Tuning a nanobody against an Sm-like protein

The target is a putative snRNP Sm-like protein from Methanopyri: MRPHDCLRDFLDDIVIVELKTGKTLRGRLVSFDGHLNLVLDDCVEIDEDSEVRLGRVLIRGDSVTLISPAEVG

The starting nanobody, numbered sequentially along its chain: QVQLQESGGGLVQAGGSLRLSCAASGGSIALYRMAWFRQAPGKAREFAAGISRSSSVTDYEDSVKGRFTISRDNAKNTMYLQMNSLKPEDTAVYYCAALYKVLRFETGEVEVTSYWGKGTQVTVSS

All structures and binding effects here are computed, not measured.

1. Q: The binder's K101, in CDR3, rests against target M1, C6, D9 and F10, forming a salt bridge with D9. What is K101M predicted to do to the interaction? A: Tighten it, so this mutant becomes the template, the design that later changes build on. Methionine keeps the same neighbours without that bridge, while binder R53 gains one to target D13. An uncharged chain probably suits this largely greasy patch better.

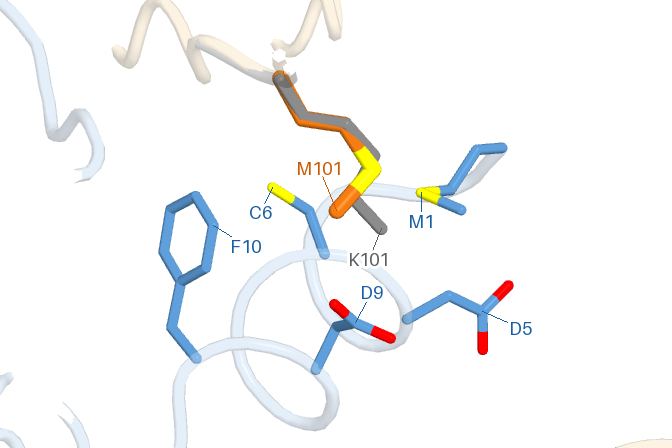
K101M beside target M1, C6, D9 and F10, with the old side chain gray, the new one orange and target residues blue. In every panel, a dashed line is a polar contact in that particular model; a bond that most other predictions lack is treated as absent in the text.

2. Q: Binder D59 (CDR2) forms a salt bridge with target R8, and binder V110 (CDR3) touches target M1 and C6. Would you expect D59E with V110A to loosen the hold? A: Yes, the predicted hold loosens greatly, so the template stays. E59 finds no lasting partner, A110 reaches only C6, and binder M101 leaves target F10. Either change could be responsible.

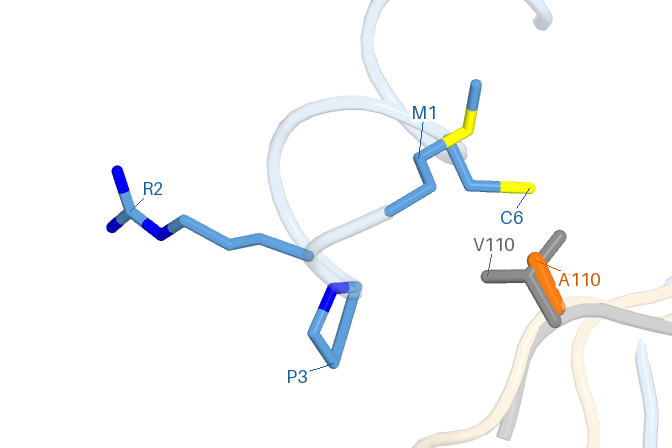
V110A with target M1, R2, P3 and C6.

3. Q: Binder R53 (CDR2) lies against target D13 and P69, with a salt bridge to D13 and hydrogen bonds to the I14 and A70 backbone. Is R53Y predicted to improve on the template? A: No, it is a step backward. Tyrosine keeps most neighbours and adds target F10, but gives up the salt bridge and the A70 bond, which the ring apparently cannot make up for.

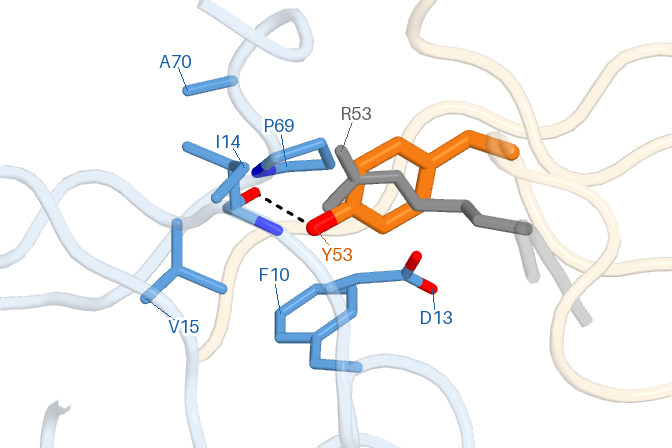
R53Y with target F10, D13, I14, P69 and A70.

4. Q: Binder Y100, in CDR3, leans on target P69. Is Y100R a predicted gain, loss or wash? A: A gain, and the new template. Arginine forms a salt bridge with target E71, while binder L31 slips off target P69 and A70. A polar side chain may suit this acidic edge, though the shifts nearby blur the explanation.

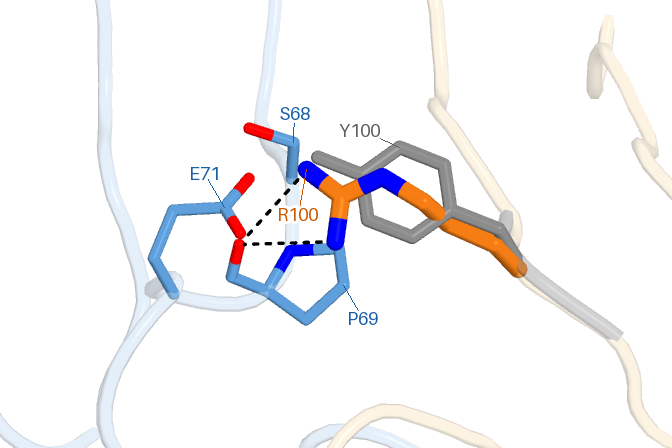
Y100R with target S68, P69 and E71.

5. Q: Binder L31 (CDR1) touches target E71, and binder G108 (CDR3) grazes target P3. Would L31G with G108L bind more weakly or more strongly? A: More strongly, the prediction says, and both changes join the template. G31 only skims target V72, and L108 brushes P3 and L36. Such faint contacts do not explain the gain or show which change earns it.

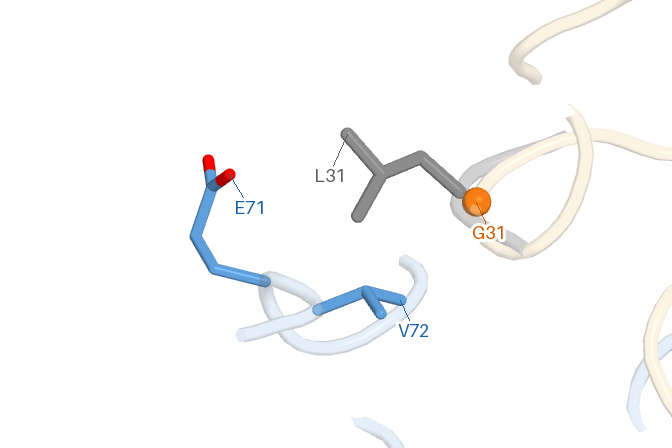
L31G with target E71 and V72.

6. Q: In this template, binder R100 rests on target P69 and hydrogen-bonds to its backbone. What does R100H do to the modelled interaction? A: Nothing notable, and R100 stays. Histidine keeps the P69 contact without the hydrogen bond, suggesting that neither this bond nor a full positive charge is essential.

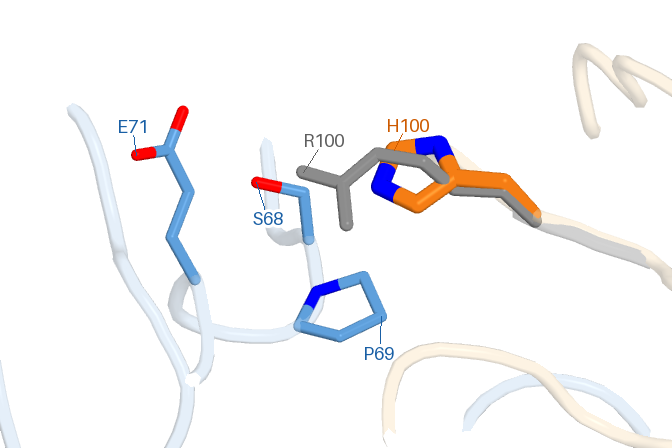
R100H with target S68, P69 and E71.

7. Q: Binder M101 touches target M1, D9 and F10. Binder L103, also in CDR3, nestles against target P3, L7 and I67, bonding backbone to backbone with I67. Should M101V with L103I loosen the hold? A: Yes, the computed hold is far looser. V101 loses M1 and D9 while picking up C6, and I103 adds C6 and F10. Extra neighbours evidently need not mean a better fit, but this mutant cannot separate the changes.

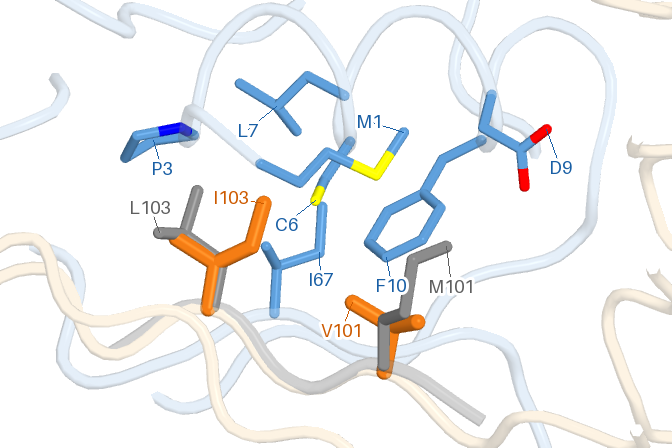
L103I and M101V with target M1, P3, C6, L7, D9, F10 and I67.

8. Q: Is M101V alone, at the position spanning target M1, D9 and F10, a predicted improvement? A: No, a long step backward, enough by itself to account for the previous mutant. Valine reaches only F10, and binder R100 loses target P69. A short, branched side chain probably cannot span this patch.

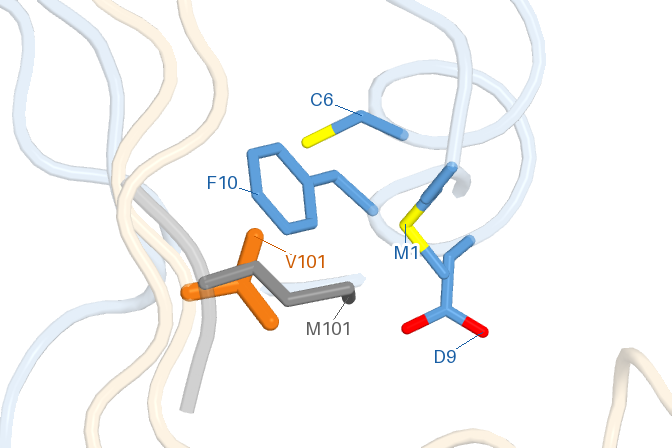
M101V with target M1, C6, D9 and F10.

9. Q: Binder S52, in CDR2, sits against target D9. Is S52T a gain, a loss or a wash? A: A large predicted loss. Threonine still touches D9, but binder R33 loses close contact with that residue and binder V57 leaves target R8. The added methyl group may crowd a tight spot and displace its neighbours.

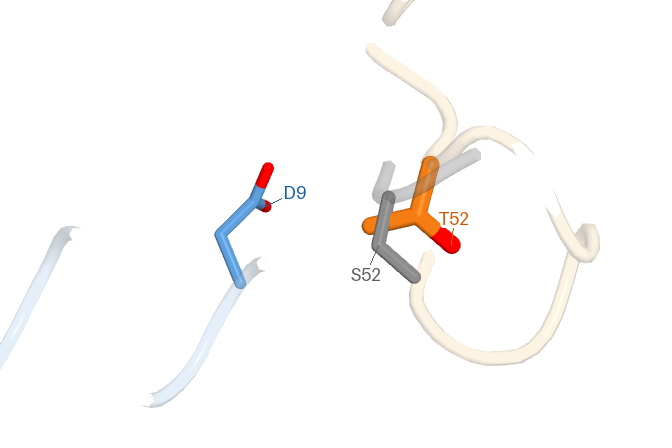
S52T with target D9.

10. Q: Binder M101 covers target M1, D9 and F10, and binder V102 meets target L66 and S68. Would M101Y with V102I bind more weakly or more strongly? A: More weakly, by prediction. I102 keeps the same partners, while Y101 trades D9 for C6. Valine at 101 also lost D9, hinting that a flexible chain fits best, though V102I may contribute.

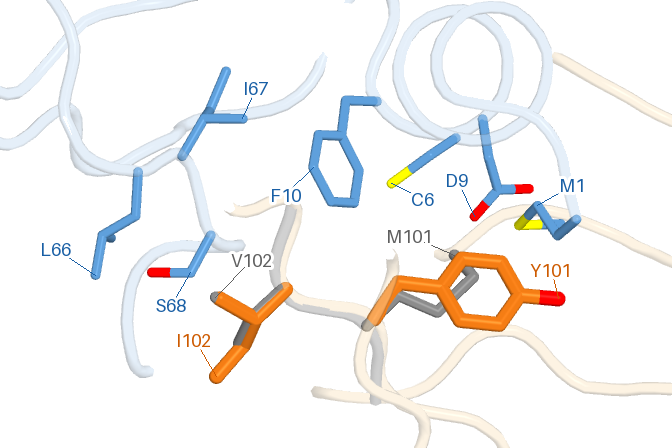
M101Y and V102I with target M1, C6, D9, F10, L66 and S68.

11. Q: Binder R53 touches target P69, pairs with D13 and bonds to the A70 backbone. What does R53K do to the interaction? A: It loosens it sharply in the model. Lysine still touches D13 and bonds to A70, but the salt bridge and P69 contact vanish. Charge alone seems insufficient; arginine's longer reach and broad tip probably let it serve all these partners.

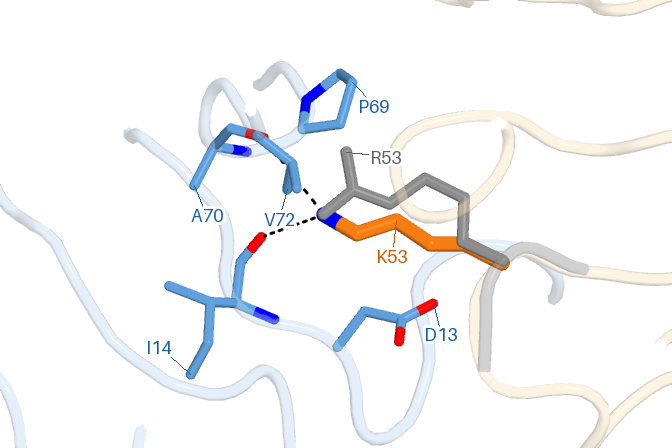
R53K with target D13, I14, P69 and A70.

12. Q: Binder S54, in CDR2, lies just within reach of target L11, D12 and D13. Would you expect S54V to loosen the hold? A: No, the predicted hold is about the same, and serine stays. Valine settles against D12 and D13, but a greasy group probably gains little beside acidic side chains.

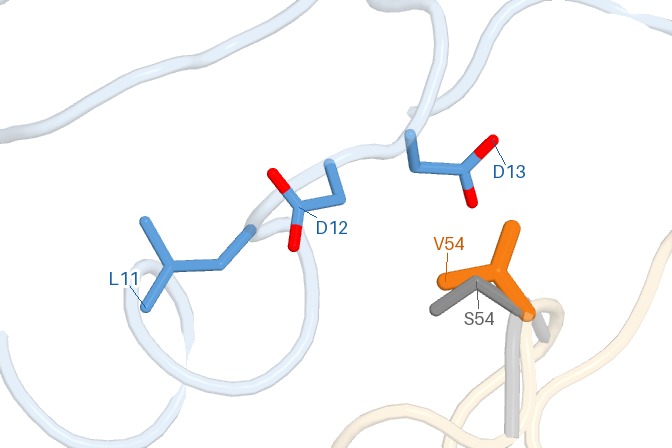
S54V with target L11, D12 and D13.

13. Q: Binder V57 (CDR2) touches target R8. Binder F105 (CDR3) lies among target L36, L38, G61 and V64 through I67, with a backbone hydrogen bond to T65. Is V57G with F105I predicted to be an improvement? A: No, it sets the design back. G57 loses R8, and I105 keeps the backbone bond but touches only L36, V64 and I67. Isoleucine probably underfills the hydrophobic pocket, although either change could carry the cost.

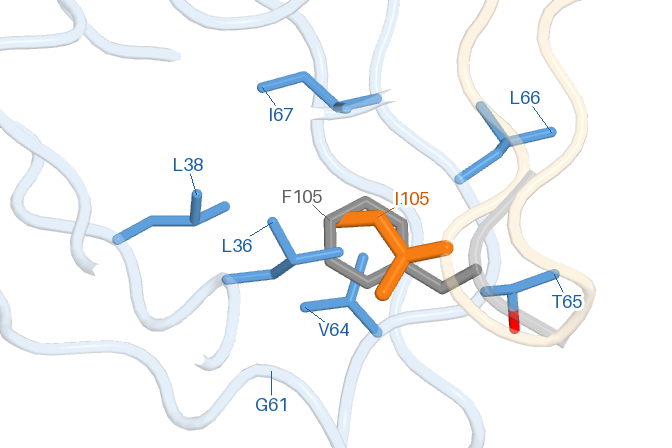
F105I with target L36, L38, G61, V64, T65, L66 and I67.

14. Q: Binder R53 engages target D13, P69 and A70, while binder L103 meets target P3, L7 and I67. Is R53N with L103F a gain, a loss or a wash? A: A heavy computed loss. N53 holds only D13, by a hydrogen bond in place of the salt bridge. F103 keeps leucine's partners and adds L36. The other replacements at 53 make R53N a suspect, but phenylalanine is not tested alone.

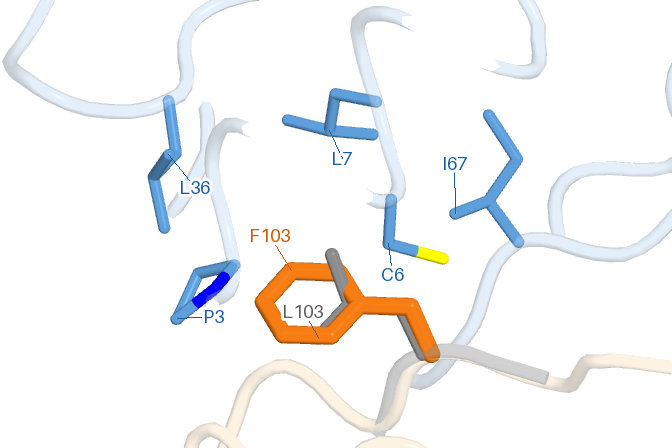
L103F with target P3, C6, L7, L36 and I67.

15. Q: Binder I51, in CDR2, has only a glancing contact with target D9. Would I51L bind more weakly or more strongly? A: More weakly, the model suggests. Leucine makes no lasting target contact, binder R53 lies less closely against target D13, and binder R100 leaves target P69. The effect is probably indirect, through the way this residue supports the loops.

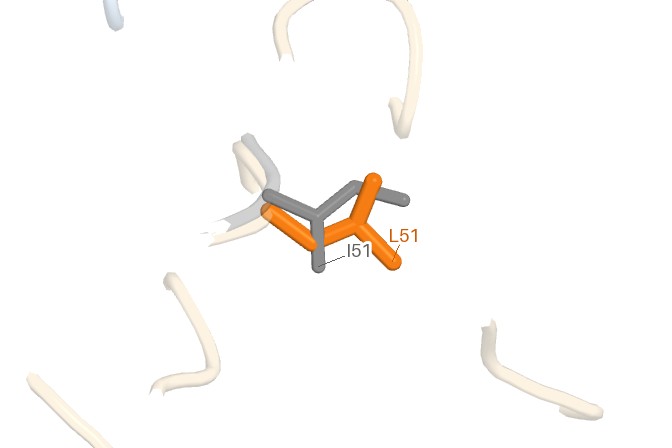
I51L, with no target residue close enough to be drawn.

16. Q: Binder L103 sits among target P3, L7 and I67. What does L103N do to the interaction? A: It is predicted to loosen it severely. The mutant cannot be placed reliably on the target, so its contacts are unknown. Asparagine is near leucine in size, but its polar amide is probably costly to bury among hydrophobic residues.

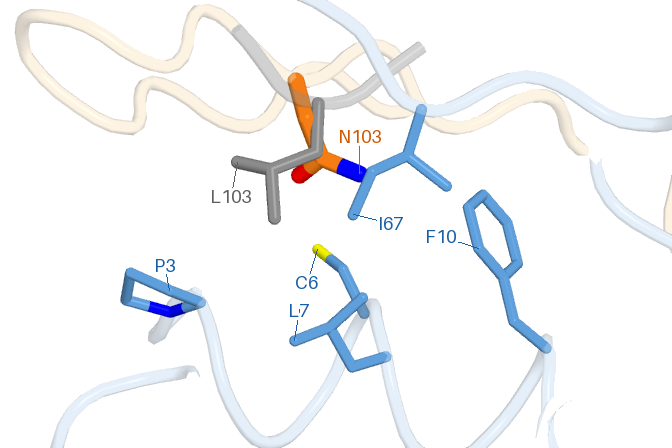
L103N with target P3, C6, L7, F10 and I67.

17. Q: Next to L103 and its target partners P3, L7 and I67, binder E106 (CDR3) skims target K20 and T65. Should L103I with E106D loosen the hold? A: Yes, the modelled hold loosens. I103 again adds C6 and F10, D106 grazes only T65, and binder F105 loses close contact with target T65 and L66. Branching near the backbone at 103 may nudge this stretch out of place, but E106D could also matter.

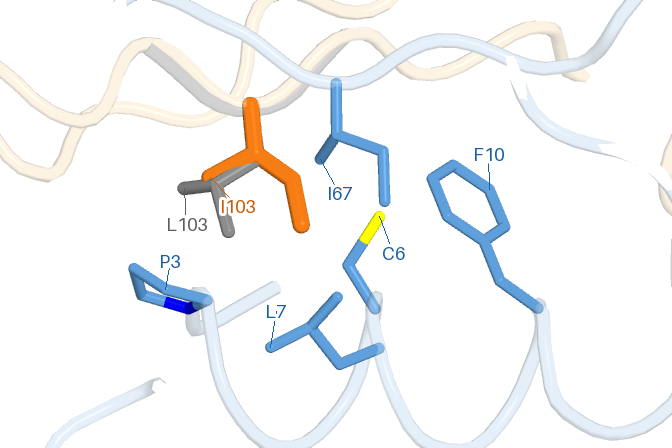
L103I with target P3, C6, L7, F10 and I67.

18. Q: In CDR3, binder R104 lightly touches target T65 and L66, and binder L108 brushes target P3 and L36. Is R104L with L108V a predicted improvement? A: No, it falls behind the template. L104 settles on L66 and V108 on P3, while binder R100 loses close contact with target P69. These contacts offer no clear reason for the decline.

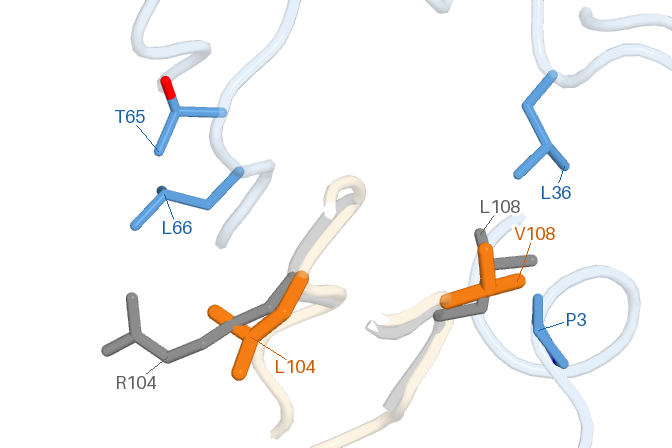
R104L and L108V with target P3, L36, T65 and L66.

19. Q: Binder T58, in CDR2, just reaches target R8. Is T58Y a gain, a loss or a wash? A: A predicted wash, so threonine stays. Tyrosine remains at the fringe of R8, although binder D59 regains a salt bridge with it. The ring probably points away from the interface.

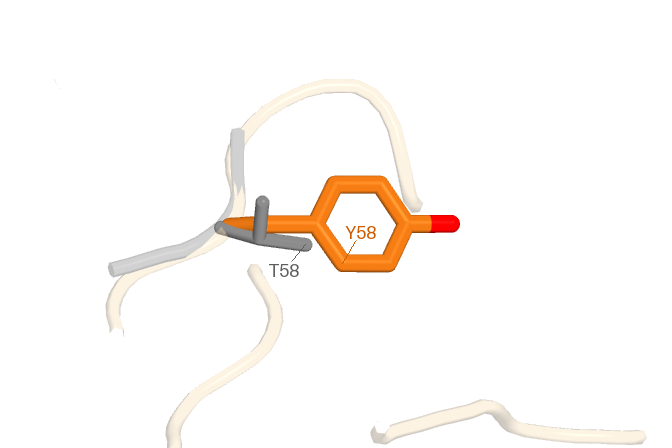
T58Y, with no target residue close enough to be drawn.

The best design is mutant 5, carrying L31G, Y100R, K101M and G108L. It is predicted to bind far better than the start, with a confidently modelled interface.

Its sequence: QVQLQESGGGLVQAGGSLRLSCAASGGSIAGYRMAWFRQAPGKAREFAAGISRSSSVTDYEDSVKGRFTISRDNAKNTMYLQMNSLKPEDTAVYYCAALRMVLRFETLEVEVTSYWGKGTQVTVSS

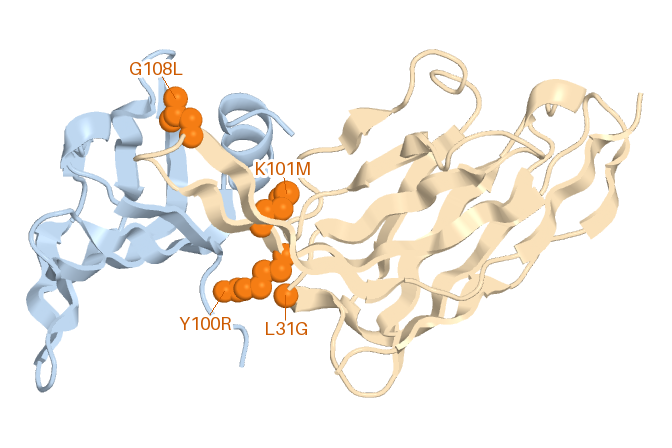
The final complex, with the target pale blue, the binder pale orange and side chains that differ from the start as orange spheres.

The predictions favor a hydrophobic CDR3 that bonds backbone to backbone with the target's strand at T65 and I67. They favor flexible methionine at binder position 101 across target M1, D9 and F10, and leucine at 103 against P3, L7 and I67. Phenylalanine at 105, filling the pocket by target L36, L38 and V64, and valine at 110, covering M1 and C6, look worth keeping, though each is replaced only alongside another change.

On the polar side, they favor arginine at binder position 53 for target D13, P69 and A70, a small serine at 52 beside D9, where binder R33 forms a salt bridge, and isoleucine at 51 in support. Arginine and histidine serve about equally at 100, and positions 54 and 58 tolerate the changes tried. The things to avoid are a short, branched residue at 101, a polar one at 103, extra bulk at 52, and replacing R53, even with lysine.